Engineer: The target is a DUF4332 domain-containing protein: MSAKNTNNQNRIQSRDWPIEQLPGLSDEEQSQLHNFGIPSTVALIKQGKTLEKRLALANKLQIHLQYVNKWMALADLARIPSVGIQYCGLLLHAGIASVAQLAQTPSHRLHQQIMRLQVATMQRRDLCPAIELVQQWSQQAKIVGNGE

The starting design is a 94-residue minibinder: NDEEKLRTAKRFLEDVNIVFNTIQSGLDEILEEGFPDSERRGWINFKLADLDEMVSVFEKEAKENKGNKEVEAIYKEAVKLLKDKIKVLEKAKQ

Backbone model:
Amino acid sequence: MSAKNTNNQNRIQSRDWPIEQLPGLSDEEQSQLHNFGIPSTVALIKQGKTLEKRLALANKLQIHLQYVNKWMALADLARIPSVGIQYCGLLLHAGIASVAQLAQTPSHRLHQQIMRLQVATMQRRDLCPAIELVQQWSQQAKIVGNGE
Amino acid sequence: NDEEKLRTAKRFLEDVNIVFNTIQSGLDEILEEGFPDSERRGWINFKLADLDEMVSVFEKEAKENKGNKEVEAIYKEAVKLLKDKIKVLEKAKQ
């Protein structure tokens, strides 16, 4: 089936990041995740694979589900090499919460959403990722999503 | 313990309302920007899948907490709210 991990023509590989590199986690949250045996984004995805598991984690940490869902979305998106930890937060802020959703979102639409977001948050439009990078995100999302 | 279970149930009911606010914000944006029908339907289908899973989990929690009427009532309320929102989203998908 897939030669994604070793073939030069299929060099798109799902990434695994130390939990400390995900944006938006406090030092305490990082420590709590480590204490529960979740040191990386792949480990987090496994522990939150279903809503029932995410609710259990939220209950264990005594936090709202929305925080676990945020971390899950960031971890999932960061698997895409061209997104990584650098862009997973931007994608989430633009309303993309999973690799599956990214794969189904037209690149031009996503680029427009990001540009609109930059204007609404008073950030400069010329610092927005280029359409070519957004197209790469979508392309890699389809490859990473199909390897599931 | 029963006090912890009640706190958990109350927090999860709050989570349902937070999810609803997020869904409403997304629907408002879709309608304002005039997204194509296929993109609108796709977005709604993702939200319906999330809500369906929440119904299943909270129905299980209500059943598992039949011995604690306060906790059971909260999960049953959450299920009712979720089912009502599902009907709204299925209509909006049309």

What does the site look like?

Analyst: The binder uses two helices and the loop between them. Helix 1 meets target Asn59 through Gln66, with binder Asp15 hydrogen-bonded to target His64 and the backbone of Leu65. Helix 2 covers target Leu51, Glu52 and Leu55 at one end and reaches Ala100 through Arg109 at the other, where the loop also touches. Every structure and outcome here is computed, with no measured affinity behind it.

Engineer: Does binding go down after the binder swap T22E?

Analyst: No, it is predicted to go up. Thr22, on helix 1, has no stable contact, while Glu22 grazes target Gln66. Binder Glu33 also stops packing against target Arg116. Such small changes do not explain the gain, but this candidate becomes the running best.

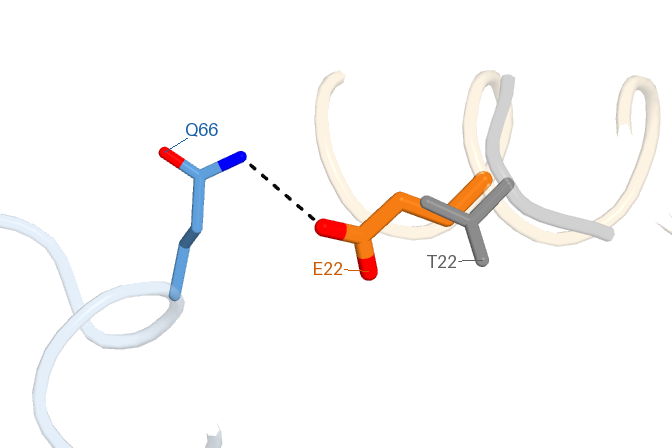
T22E beside target Gln66, with the old side chain gray, the new one orange and target residues blue. Throughout, dashed lines are the polar contacts of just the one model drawn; the text counts only contacts that most of the models share.

Engineer: Should R11H+D15L+E22H be considered a gain-of-binding variant?

Analyst: No, it loses a great deal of predicted binding. In the running best, these helix 1 positions meet target Gln62, His64, Leu65 and Gln66, with Asp15 supplying hydrogen bonds. The candidate cannot be placed reliably on the target. A leucine side chain cannot make those bonds, which may matter, but no swap is isolated here. All three are dropped.

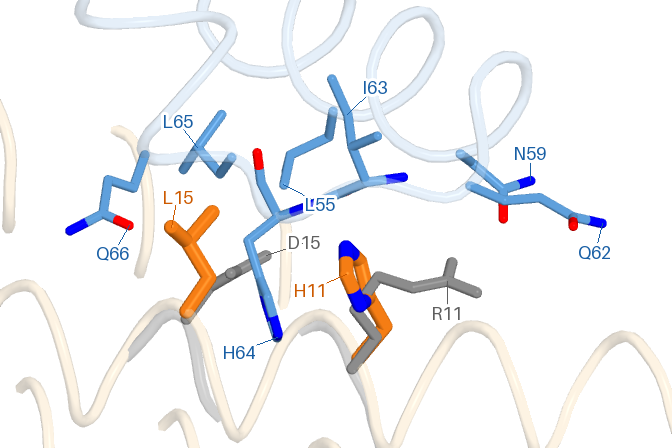
D15L and R11H, laid onto the earlier design's pose, near target Asn59, Gln62, His64 and Leu65.

Engineer: What is the expected outcome of R11H+E33Y?

Analyst: Probably much weaker binding, so the running best stands. Binder Arg11 rests against target Gln62, and Glu33, at the end of helix 1, forms a salt bridge with target Arg116. Tyrosine lacks the charge for that pairing, and histidine has less reach than arginine. Either could hurt, but there is no trustworthy bound structure to inspect.

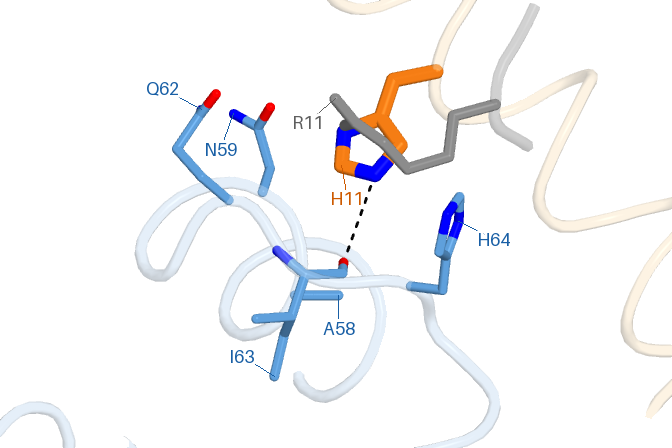
R11H near target Asn59, Gln62, Ile63 and His64.

Engineer: Does D15I leave binding unchanged?

Analyst: No, predicted binding falls sharply, and the binder's placement becomes uncertain. This swap isolates position 15. Aspartate accepts hydrogen bonds from target His64 and the Leu65 backbone, and isoleucine plausibly leaves those groups without a partner. Asp15 stays.

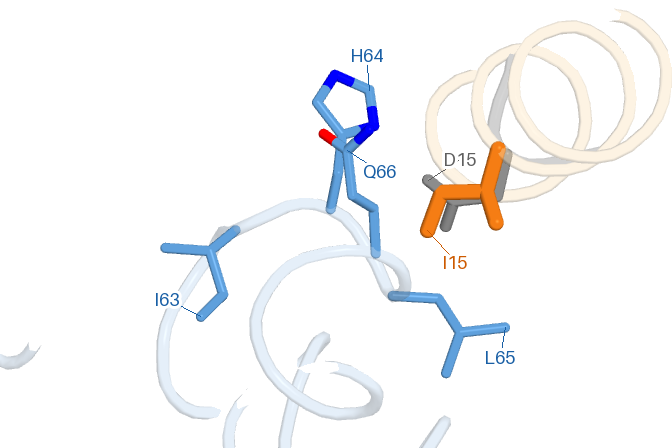
D15I, laid onto the earlier design's pose, beside target Ile63, His64, Leu65 and Gln66.

Engineer: Does D15H improve binding?

Analyst: No, it makes modelled binding far worse, again with no dependable bound arrangement. Histidine can form hydrogen bonds, so polarity alone seems insufficient. Its ring may be unable to meet target His64 and Leu65 as the small carboxylate does. The swap is discarded.

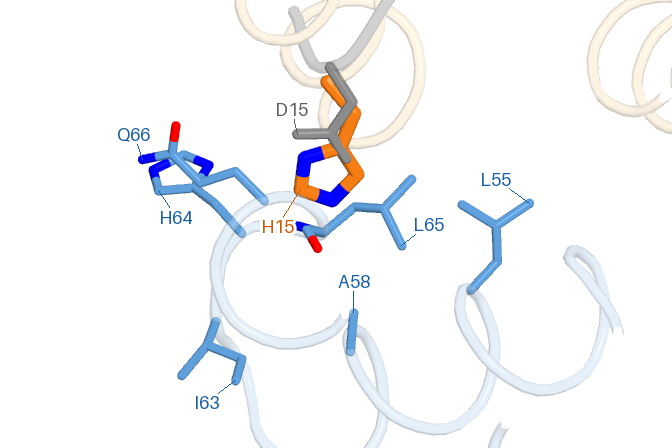
D15H among target Leu55, Ala58, His64 and Leu65.

Engineer: Up, down or flat: binding after M54Y?

Analyst: Up, by prediction. Met54, on helix 2, touches target Leu51. Tyr54 keeps that contact and also reaches target Leu65, so its broad ring probably fills the space between the leucines better. The swap joins T22E in the running best.

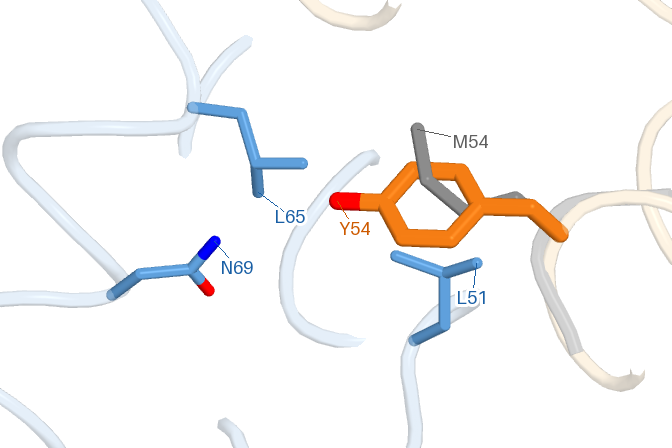
M54Y with target Leu51, Leu65 and Asn69.

Engineer: Does binding drop after E29D+E53K?

Analyst: Yes, it is predicted to drop. Glu53, on helix 2, lies against target Leu51 and hydrogen-bonds to its backbone, whereas Lys53 only brushes it. On helix 1, Asp29 gives up a faint contact with target Gln113. Elsewhere, binder Glu39 and Phe58 lose packing with target Arg109 and Leu55 respectively, though binder Arg11 picks up target His64. The lost backbone bond is a plausible cause, but the swaps come together. Neither is kept.

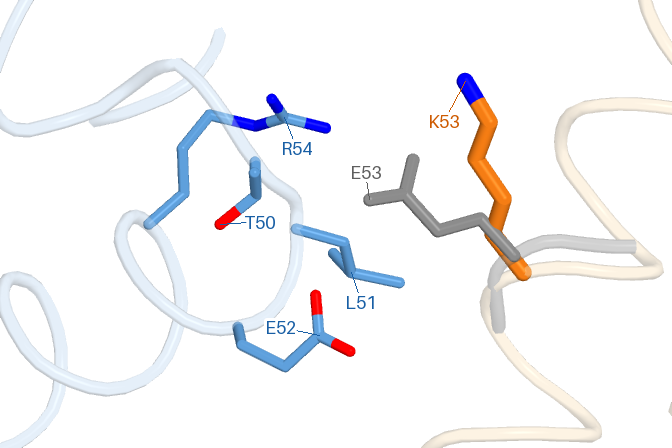
E53K near target Thr50, Leu51, Glu52 and Arg54.

Engineer: Does F20L+F35W count as a gain of binding?

Analyst: Yes, it gains predicted binding. Position 20, on helix 1, has no lasting target contact either way. In the loop, Trp35 lies against target Arg109 as Phe35 does, while binder Arg11 loses its packing with target Gln62. The larger ring may cover the arginine better, or Leu20 may act within the binder; the contacts cannot decide. Both enter the running best.

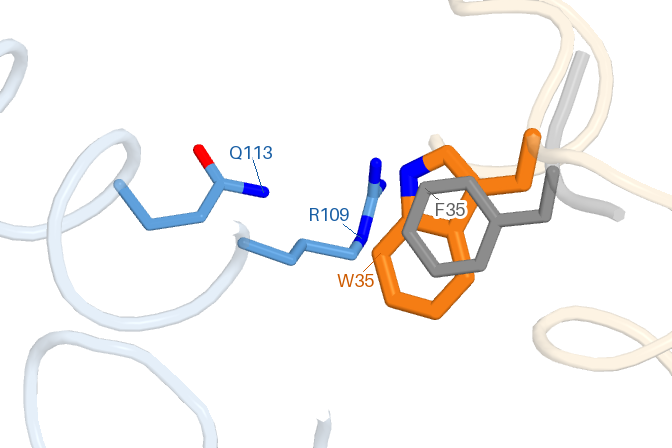
F35W beside target Arg109 and Gln113.

Engineer: What should we expect from D15V+F46Y?

Analyst: Probably greatly diminished binding, with no reliable placement on the target. Valine removes the hydrogen-bonding group of Asp15, as isoleucine does. Phe46, on helix 2, sits against target Ala100, Gln101 and Gln104, and tyrosine adds a hydroxyl to that ring. Earlier results make Val15 the likelier cause, leaving the effect of Tyr46 unknown. Both are dropped.

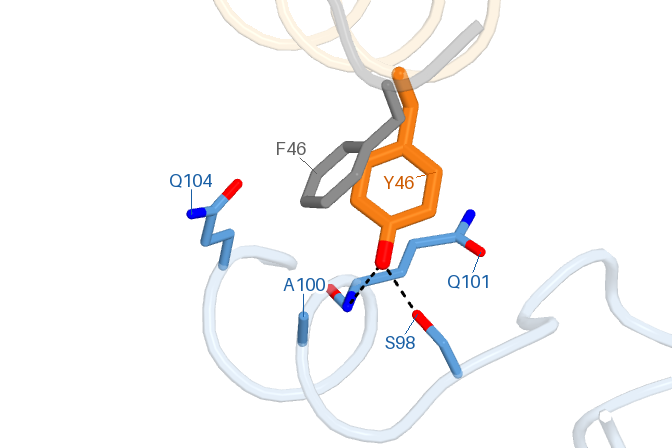
F46Y with target Ser98, Ala100, Gln101 and Gln104.

Engineer: Does R11M leave binding unchanged?

Analyst: Yes, it is predicted to be about the same. In the running best, Arg11 touches and hydrogen-bonds to target Asn59. Met11 instead lies along target Ile63 and His64. The new packing may offset the lost bond, and the positive charge appears dispensable. Arg11 remains.

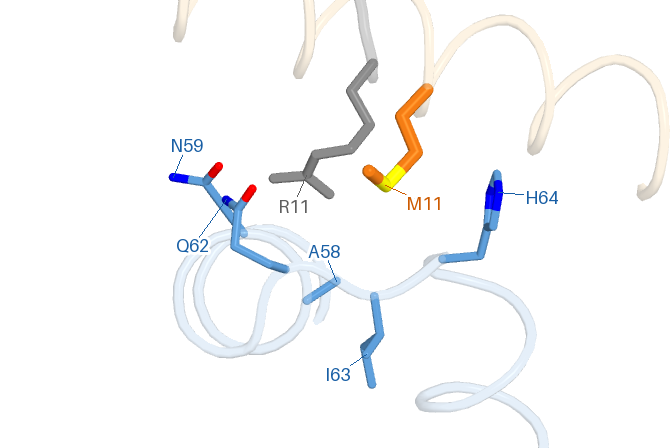
R11M near target Asn59, Ile63 and His64.

Engineer: Does V19L improve binding?

Analyst: No, it is roughly neutral in the predictions. Neither side chain at this helix 1 position holds a contact with the target. Binder Arg11 gains packing against target His64, without evident benefit, and the swap is not carried forward.

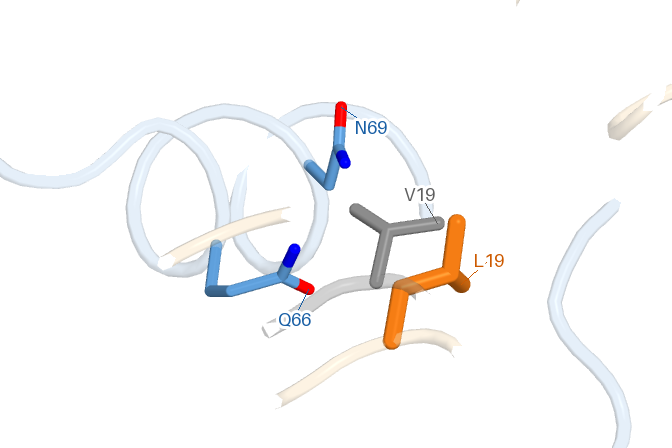
V19L with target Gln66 and Asn69.

Engineer: Up, down or flat after R11M+F12W?

Analyst: Essentially flat, as computed. Met11 trades target Asn59 for His64. Next to it on helix 1, Phe12 touches target Leu55 and Asn59, while Trp12 keeps only Leu55. Binder Glu39 also loses packing with target Arg109, and binder Phe58 with target Leu55. The bigger ring finds no new partner, and the running best holds.

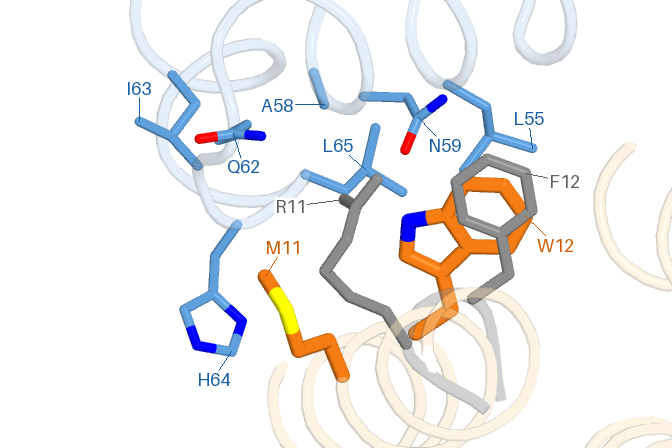
R11M+F12W among target Leu55, Asn59 and His64.

Engineer: Does binding go down with E29K+G42I?

Analyst: No, predicted binding stays about level. Position 29 has no persistent target contact with either charge. On helix 2, Ile42 reaches target Gln104, which glycine does not. That contact may be worth little, or Lys29 may cancel it. The pair is set aside.

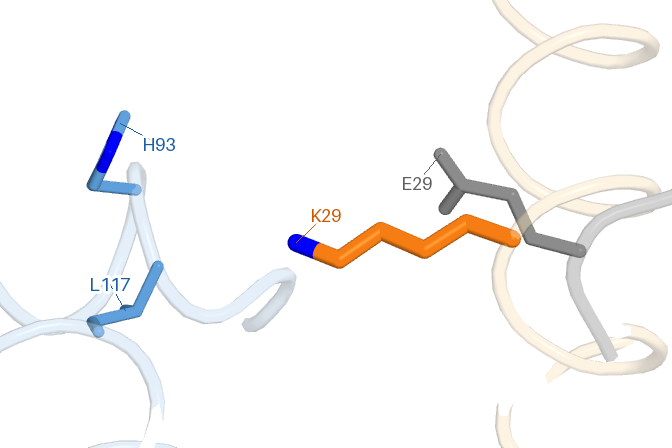
E29K with target His93 and Leu117.

Engineer: Is V57D a gain-of-binding variant?

Analyst: No, the predicted loss is large. Val57, on helix 2, nestles against target Leu51 and Glu52. Asp57 still touches Leu51 and even hydrogen-bonds to the Glu52 backbone, while binder Arg11 loses its bond to target Asn59 and gains contact with Gln62. A negative charge beside a leucine and a glutamate probably costs more, through lost hydration and repulsion, than the new bond returns. Val57 stays.

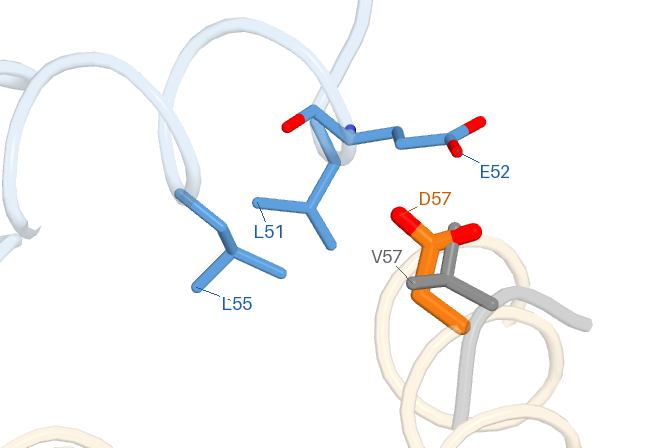
V57D against target Leu51, Glu52 and Leu55.

Engineer: What is the expected outcome of E39Y+G42I+E61F?

Analyst: Probably improved binding. All three sit on helix 2. Glu39 touches target Pro106 and forms a salt bridge with Arg109. Tyr39 gives those up but lies among target Ile96, Thr105, Arg109, Leu110 and Gln113, and hydrogen-bonds to the backbone of Ala94. A ring with a polar tip seems well suited to that partly nonpolar patch.

Ile42 again meets target Gln104, and Phe61 covers target Glu52 and Leu55, where Glu61 makes no stable contact. Binder Glu22, Trp35 and Pro36 also gain packing with target Gln66, Gln113 and Arg109 respectively. The aromatic swaps are plausible contributors, but none can be credited alone. All three join the running best.

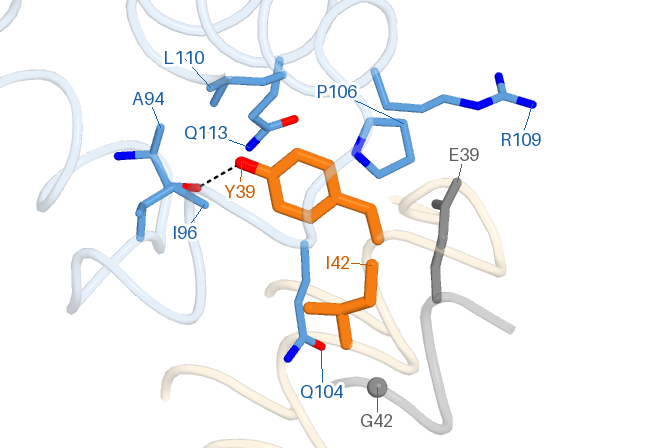
E39Y and G42I among target Ala94, Ile96, Gln104, Arg109, Leu110 and Gln113.

Engineer: Does F12Y+D15Y+Y39I leave binding unchanged?

Analyst: Yes, predicted binding is roughly unchanged. Tyr12 keeps target Leu55 and adds Asn59, while Ile39 retains only target Arg109. Tyr15 loses the aspartate's hydrogen bonds but forms others to the backbone of target Ala58 and Ile63, and rests against Leu55, Ala58, His64 and Leu65. So Asp15 is replaceable in this combination, perhaps because tyrosine also engages the target backbone. Gains on helix 1 may balance losses at position 39, but the effects cannot be separated. The running best stays.

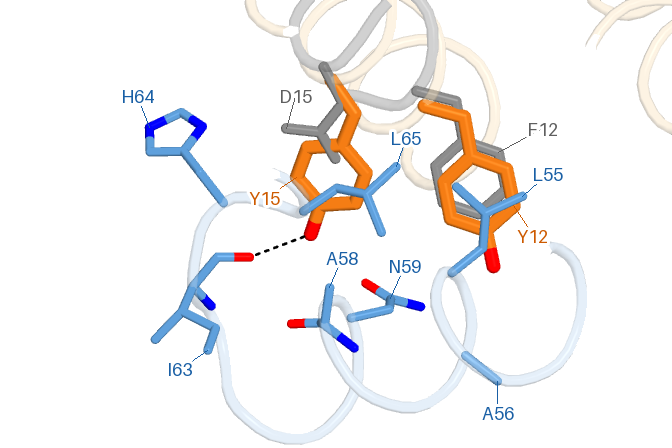
D15Y and F12Y near target Leu55, Ala58, Asn59, Ile63, His64 and Leu65.

Engineer: Which candidate is best overall?

Analyst: The one carrying F20L+T22E+F35W+E39Y+G42I+M54Y+E61F. It ranks far above the start in the predictions, with a confidently modelled interface: NDEEKLRTAKRFLEDVNIVLNEIQSGLDEILEEGWPDSYRRIWINFKLADLDEYVSVFEKFAKENKGNKEVEAIYKEAVKLLKDKIKVLEKAKQ

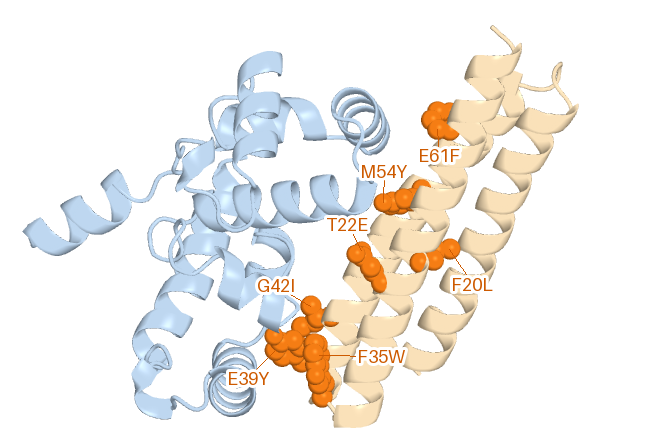
The whole final complex, with the target pale blue, the binder pale orange and side chains that differ from the start as orange spheres.

Engineer: What does this target want from a binder?

Analyst: The predictions favor nonpolar and aromatic cover over target Leu51, Leu55 and Leu65, supplied by binder Phe12, Tyr54, Val57, Phe58 and Phe61. Tyr54 has the support of a single swap, and in the final complex it also hydrogen-bonds to target Asn69. Bordering this patch, binder Glu53 bonds to the target Leu51 backbone, and binder Lys60 pairs with target Glu52.

At binder position 15, they favor a side chain that can hydrogen-bond to the target backbone around His64: aspartate, or possibly tyrosine with accompanying swaps. Glutamate is preferred to threonine at position 22, while position 11 accepts arginine or methionine.

Toward target Ala94 through Arg116, they favor bulky side chains such as binder Trp35, Tyr39, Ile42 and Phe46, with binder Glu33 pairing with target Arg116, although none of these is tested alone.

They disfavor aspartate at binder position 57 and isoleucine or histidine at 15. Leucine or valine at 15, histidine at 11 and lysine at 53 also look unwise, though that evidence comes only from combined swaps.